Student: One residue catches my eye on this target: an arginine, the only charged side chain in a patch that is otherwise mostly nonpolar. What is the protein, and what faces that patch?

Tutor: It is the nitrogen regulatory protein P-II from Magnetococcales, a member of a family that signals nitrogen status in bacteria. Facing it is a minibinder of 74 residues. Both the complexes and the binding outcomes we discuss are computed predictions from models, not measurements.

Student: Then here are the two chains we start from.

Target sequence: MGWKLVVVTVRPQLTERILNAARQSGAMGATIIPARGTIPQESRSFLGLALDNQRDLILFLLDEARVLAVTRAIHLDGDLDAPGTGMLFVLDVEQALGLRGQLLASETEIREQYN

Starting binder: GIEIEFEADEEKVILTVKLPGDPPPFAIEFDKKDLNLSEEELEELREAIKEDDKEKIGRVILKAILKQFEKESQ

Predicted starting complex, target first:
Amino acid sequence: MGWKLVVVTVRPQLTERILNAARQSGAMGATIIPARGTIPQESRSFLGLALDNQRDLILFLLDEARVLAVTRAIHLDGDLDAPGTGMLFVLDVEQALGLRGQLLASETEIREQYN
Amino acid sequence: GIEIEFEADEEKVILTVKLPGDPPPFAIEFDKKDLNLSEEELEELREAIKEDDKEKIGRVILKAILKQFEKESQ
């Protein structure tokens, strides 16, 4: 039984909706960090303020048994399929701590190995 | 697989996420202060930044994130 870190980034006005969906599906608590989303920009807009870069970074630590129900609820109630709404991904806590440095140190070798 | 990279400077943490396929990566930036790092953790992070040791940077930040759940459960 492993622990997973569910990471959600959304516009701040959606944060309460995400929290409510997660709570209803069994999440016990969350950490919320104010953040900004930076997309690698090929468009160089001096009117960058027309792009809403503000995000909340919402973190849930869940055991594996709860991940599917919680992430499904967040996806549906958060309307994450709508463009520009947000993003959700899941990290394996043991793998992320153990393998992150390996990926950084040998990215090229890892990619060739998987091709 | 998803590739995750943490970077930091004296003020900010940057989390870069690269999705499978070939989409452009995206980054999430937040203030280092929001991790509530101890003085010992801050010193460890400063050493990792000075050495440009991205592996160590990522471990410090991820561990600090996970520790917040211990505090919040009380």

Tutor: The arginine is the target's R36. In the starting model, binder E29 on strand 3 pairs with it through a salt bridge and backbone hydrogen bonds, while binder K12 brings a like charge close. Around them, binder I4 and V17 cover the target's F89, F30 covers I33, A35 and L57, and helix 2 lies over L5, T31 and L61.

Student: The first candidate is E3D/V17I/P25F/E55T. Binder V17, on strand 2, rests against the target's F89, and P25, in a loop, grazes P40. E3 and E55 have no steady contact. How would these mutations change the binder's engagement with the target?

Tutor: They are predicted to leave it about unchanged, so the starting design stays the incumbent. I17 now reaches M87 as well as F89, and F25 sits more fully against P40, but A27 loses a backbone hydrogen bond to T38. Perhaps the added nonpolar contact and that loss offset each other.

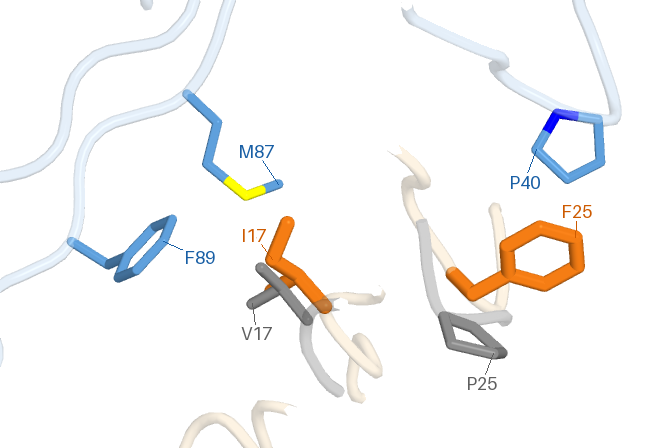
V17I and P25F near the target's P40, M87 and F89, with the old side chains gray, the new ones orange and the target blue. Each close-up shows one of several predicted models, with close polar atoms joined by dashes; the text goes by what most predictions agree on, which may be fewer bonds.

Student: Next is R59Q alone. Binder R59, on helix 2, only brushes the target's L97. Could this cost the binder some of its grip?

Tutor: No, the predicted grip stays much as before, and the incumbent is kept. Q59 makes a fuller contact with L97. The arginine's charge had no partner here, which may be why losing it matters little.

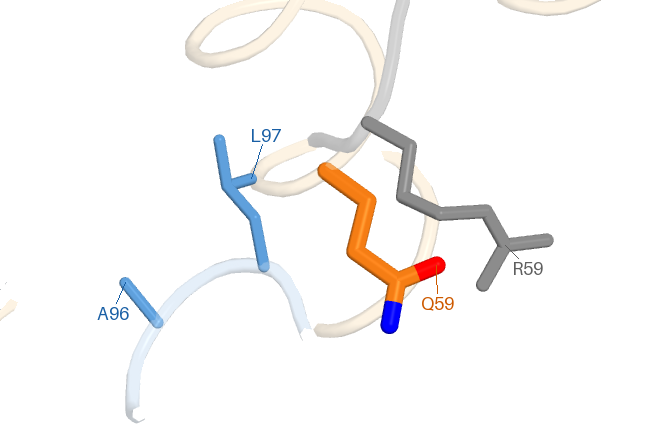
R59Q beside the target's A96 and L97.

Student: Now F26Y/E29M/L35Y/G58D. Binder F26 covers the target's M87, E29 holds R36, L35 lightly touches I33, and G58 touches nothing steadily. How does this set change affinity for the target?

Tutor: It probably lowers it, and by a lot, so the incumbent stands. The model no longer places the binder reliably, so the new contacts can't be read. E29M removes the negative charge that faced R36, a plausible contributor, but four mutations came together and none can be blamed alone.

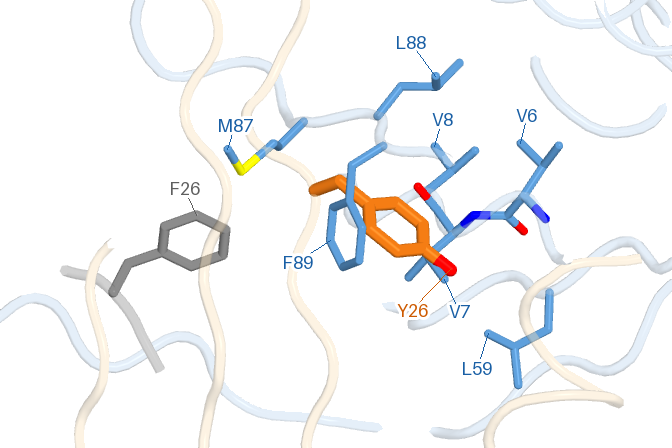
F26Y laid onto the earlier design's pose, near the target's V6, V7, V8, L59, M87, L88 and F89.

Student: The next candidate is I4V/P25Y/A27Q/L66W. Binder I4 lies on the target's F89 and L91, P25 grazes P40, A27 shares backbone hydrogen bonds with T38, and L66 sits on L61 and V93. Does it leave binding unchanged?

Tutor: Yes, roughly unchanged by prediction, and not carried forward. V4 keeps both of its contacts, Y25 adds a hydrogen bond to E42, Q27 keeps backbone pairing with T38, and W66 spreads to W3 and L97. Yet binder F69 loses L5 as the pose shifts. The larger tryptophan may gain surface at a neighbor's expense.

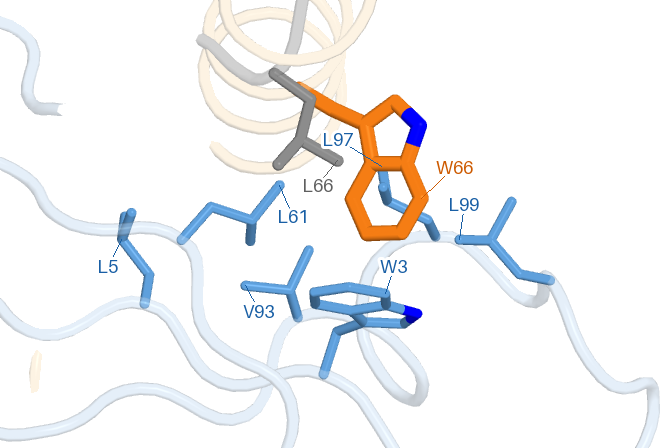
L66W among the target's W3, L5, L61, V93, L97 and L99.

Student: E29D returns to the arginine. Binder E29 has its salt bridge and backbone pairing with the target's R36. Does the shorter acid impair binding?

Tutor: No; predicted binding is left about intact, with no change of incumbent. D29 keeps both the salt bridge and the backbone pairing. The likely reason is that the negative charge is preserved.

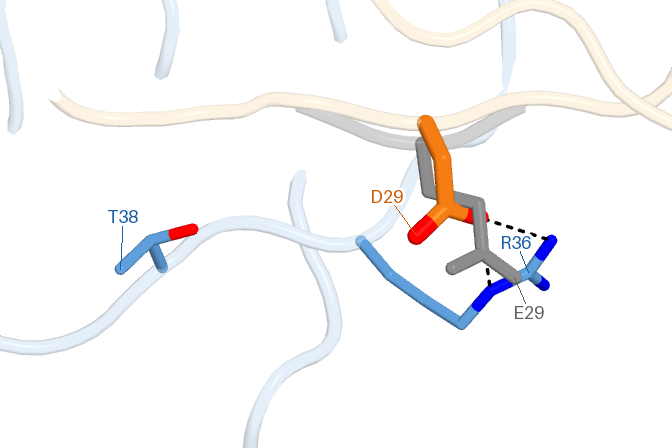
E29D facing the target's R36 and T38.

Student: Now L15M/K54R/F69A/E72N. Binder L15 brushes the target's F89, and K54 has no steady contact. F69, on helix 2, spreads over L5, A30, T31, L59, F60 and L61, while E72 grazes A30 and T31. How would this change engagement?

Tutor: It is predicted to strengthen it, and this candidate becomes the incumbent. A69 keeps only light contacts, but M15 settles on F89, N72 gains a hydrogen bond to T31, and binder L66 moves onto L5. A smaller residue at 69 may let the helix sit differently, though the set doesn't isolate any one mutation.

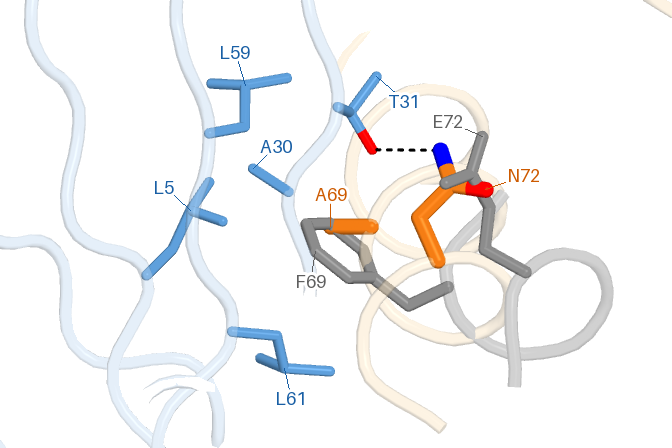
F69A and E72N near the target's L5, A30, T31, L59 and L61, with the old binder laid onto the new pose.

Student: From that design, L62I. Binder L62, on helix 2, sits against the target's A96. Could the swap cost some grip?

Tutor: No, the expected grip is about the same, and the incumbent remains. I62 keeps the A96 contact. The two side chains are alike in size and both nonpolar, which fits the small effect.

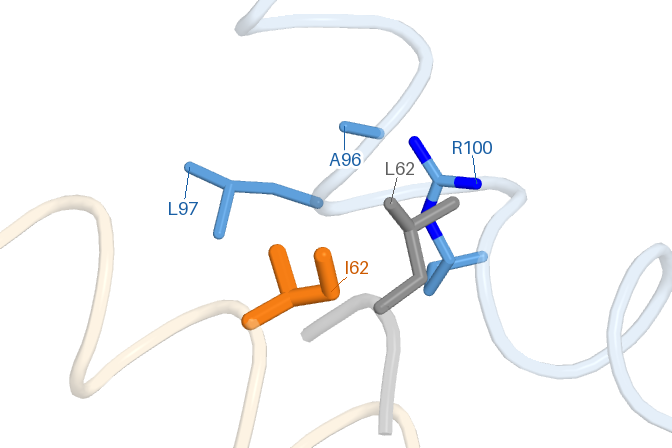
L62I near the target's A96, L97 and R100.

Student: S73N is next. Near the end of helix 2, the side chain of binder S73 hydrogen-bonds to the target backbone at L61. How does asparagine change affinity?

Tutor: It probably raises it, and S73N is carried forward. N73 keeps that hydrogen bond, and binder A69 now rests on L61, although Q68 loses a backbone hydrogen bond to T31. A polar side chain clearly suits this spot, but the contacts don't fully explain why asparagine does better than serine.

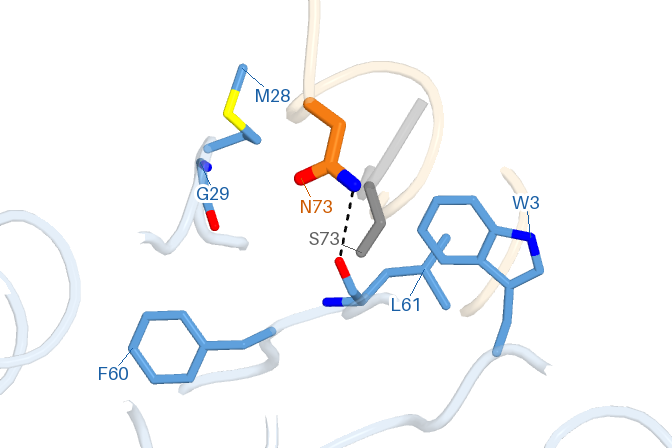
S73N near the target's W3, M28, G29, F60 and L61.

Student: At the other end of the binder, I2L. Binder I2 touches the target's F89 and E112. Does leucine leave binding unchanged?

Tutor: Yes, about unchanged in the predictions, so the incumbent stays. L2 keeps F89 and trades E112 for L91. One nonpolar side chain replaces another of similar size, so a small effect makes sense.

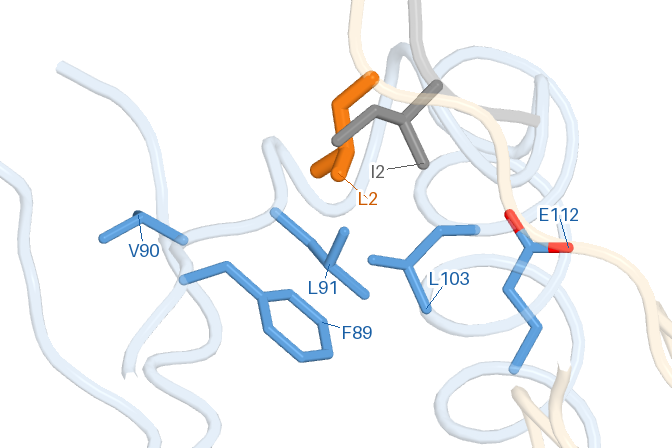
I2L near the target's F89, V90, L91, L103 and E112.

Student: Then A69Q, a single change on helix 2. Binder A69 rests on the target's L61, and glutamine could reach further. Does it impair binding?

Tutor: Yes, binding is predicted to be badly impaired, and the mutation is dropped. Q69 actually gains contacts with A30 and F60 and hydrogen bonds to T31 and the backbone of L59. But L66 loses L5, and N73 loses its hydrogen bond to L61. The bigger side chain probably disturbs its neighbors, so a longer contact list is no guarantee.

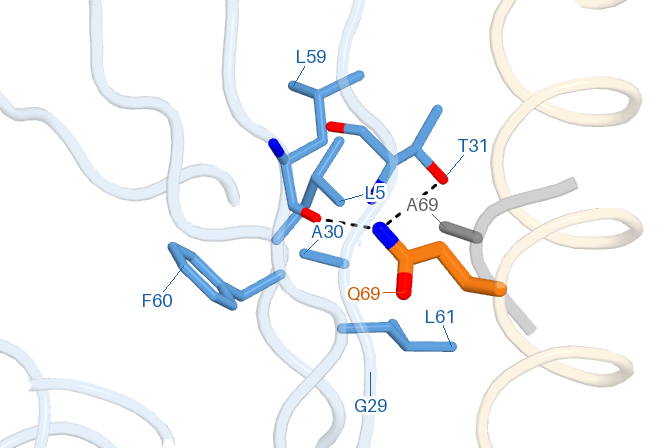
A69Q among the target's L5, G29, A30, T31, L59, F60 and L61.

Student: N73Y revisits the end of the helix, where the side chain of binder N73 hydrogen-bonds to the backbone of the target's L61. How would tyrosine change engagement?

Tutor: It is predicted to weaken it, so N73 stays. Y73 lies against M28 instead, and the hydrogen bond to L61 is gone. Backbone hydrogen bonds from Q68 and A69 to T31 appear but don't seem to compensate. Losing that polar contact to a bulky aromatic is the likely cause.

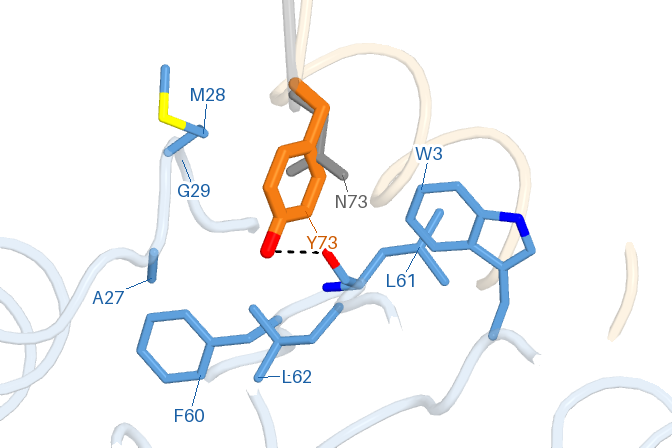
N73Y near the target's W3, A27, M28, G29, F60, L61 and L62.

Student: K63Q, also on helix 2, replaces a lysine that only skims the target's L97. Could that cost grip?

Tutor: No, the modeled grip is about as before, and the incumbent holds. Q63 skims L97 in the same way. With so little contact on either side of the swap, little change is expected.

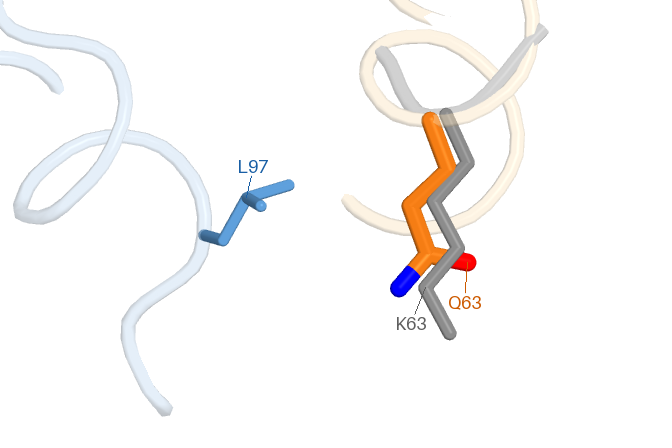
K63Q beside the target's L97.

Student: Now E3R/E5G/K12E/A69G. Binder E3 grazes the target's L103, E5 touches nothing steadily, K12 holds its positive charge near R36, and A69 sits on L61. How does the set change affinity?

Tutor: It probably lowers it, so the set is rejected. E12 does form a salt bridge with R36, as does binder D31, but G69 only skims T31 and L61, and D34 loses I33. Opposite charges explain the new salt bridges; which mutation does the harm isn't isolated.

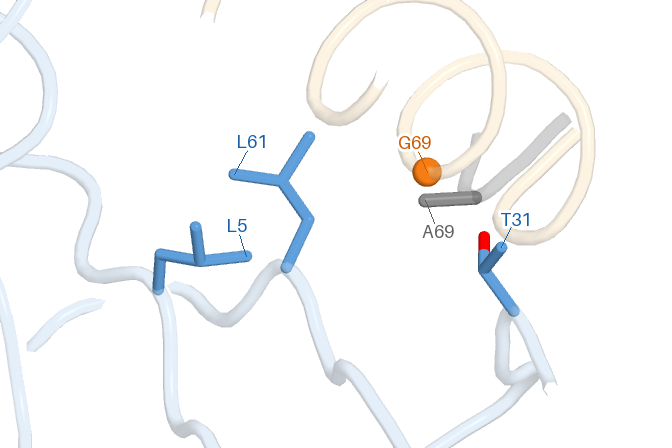
A69G near the target's L5, T31 and L61.

Student: F26L/I28Q/K63E/N72S touches several places. Binder F26 covers the target's M87 and Y114, I28 sits on T9, K63 skims L97, and N72 hydrogen-bonds to T31 and to the backbone of A30. Does binding stay unchanged?

Tutor: Yes, roughly, by prediction, and the incumbent stays. L26 keeps both contacts, Q28 keeps T9 and adds a hydrogen bond to Y114, and E63 rests on L97. S72 keeps the bond to A30 but loses the one to T31. Gains and losses may simply balance.

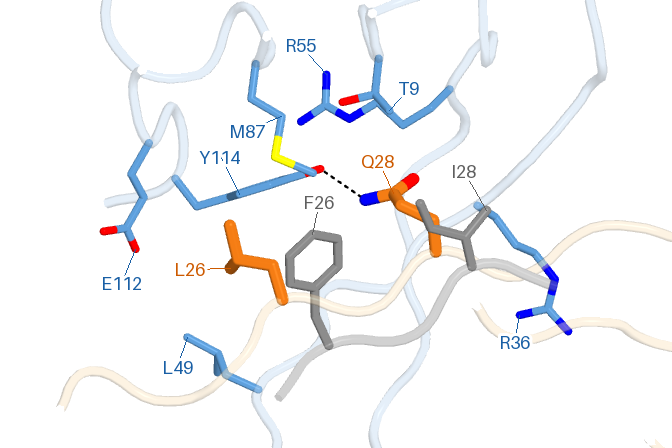
F26L and I28Q near the target's T9, R36, L49, R55, M87, E112 and Y114.

Student: E5S is a single change on strand 1, where binder E5 has no steady target contact. Does it impair binding?

Tutor: No; predicted binding is left about intact, and E5 is retained. S5 has no steady contact either, so removing the charge here probably has little to act on.

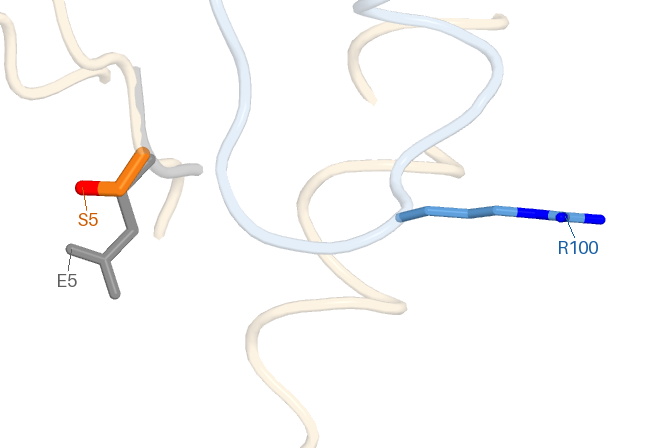
E5S, with the target's R100 drawn.

Student: Next, E3R/I4V/A27L/L62M. Binder E3 grazes the target's L103, I4 lies on F89 and L91, A27 lightly touches R36, G37 and T38, and L62 sits on A96. How would this change engagement?

Tutor: It is predicted to strengthen it, and the candidate becomes the incumbent. V4 keeps both contacts, and L27 pairs backbone to backbone with T38. R3 touches nothing steadily, and M62 only skims L5 and L91. The pose shifts, and the contacts don't show which mutation matters.

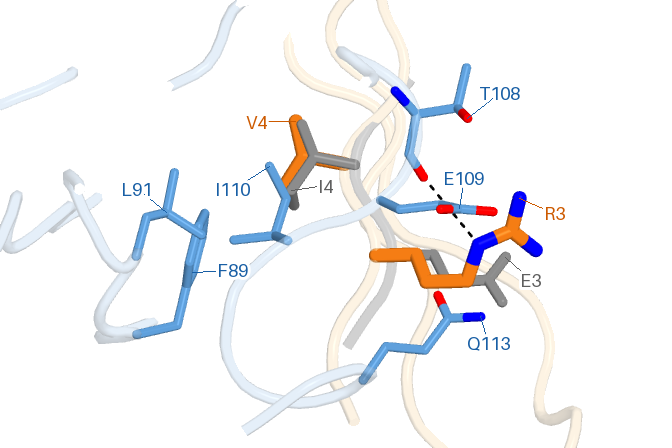
E3R and I4V near the target's F89, L91, T108, E109, I110 and Q113, with the old binder laid onto the new pose.

Student: Last, L66M. Binder L66, on helix 2, sits on the target's L5 and V93. Could methionine cost some grip?

Tutor: Yes, the grip is predicted to loosen, so L66 is kept. M66 holds L5 and V93 and even adds L61, while other contacts appear elsewhere. Those contacts don't explain the loss.

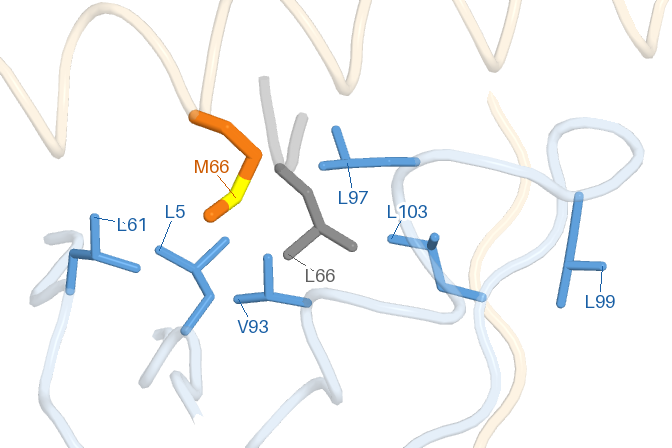
L66M near the target's L5, L61, V93, L97, L99 and L103.

Student: So which design comes out on top?

Tutor: The one carrying E3R/I4V/L15M/A27L/K54R/L62M/F69A/E72N/S73N. It is predicted to bind far better than the start, with a confidently modeled interface, though whether it really binds is unknown.

Final binder: GIRVEFEADEEKVIMTVKLPGDPPPFLIEFDKKDLNLSEEELEELREAIKEDDREKIGRVIMKAILKQAEKNNQ

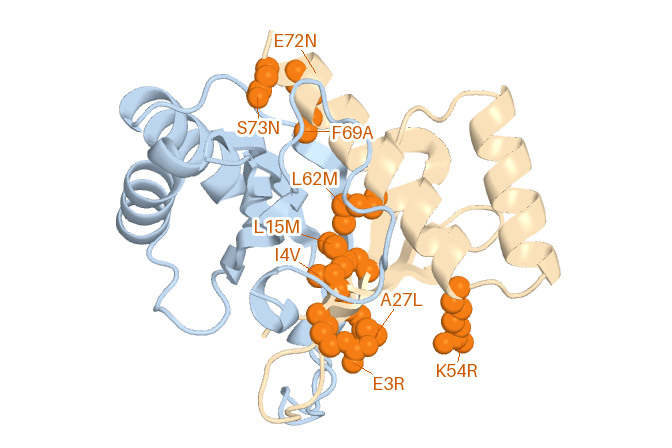
The whole final complex, with the target pale blue, the binder pale orange and the side chains that differ from the start as orange spheres.

Student: What does this target want from a binder, then?

Tutor: The predictions favor nonpolar side chains over the target's greasy strands: binder positions 2, 4 and 17 against F89, 15 against L57, 26 against M87, and F30, never varied, against I33, A35 and L57. Similar-sized swaps at 2 and 4 appear tolerated. At 28, even glutamine passes within a set. Position 29 favors an acid facing R36; methionine there appeared only in a failed set, so its blame is unproven. Position 27 contributes backbone pairing with T38.

On helix 2, keep leucine at 66, since methionine alone is predicted to hurt; tryptophan was neutral, but only in a set. Keep 69 small: alanine is favored and glutamine is strongly disfavored, while the evidence on phenylalanine and glycine is mixed with other mutations. Position 72 suits a small polar residue near T31, and 73 wants asparagine, whose side chain reaches the target backbone at G29 and L61. Avoid a bulky aromatic there, and avoid judging a mutation by how many new contacts it makes.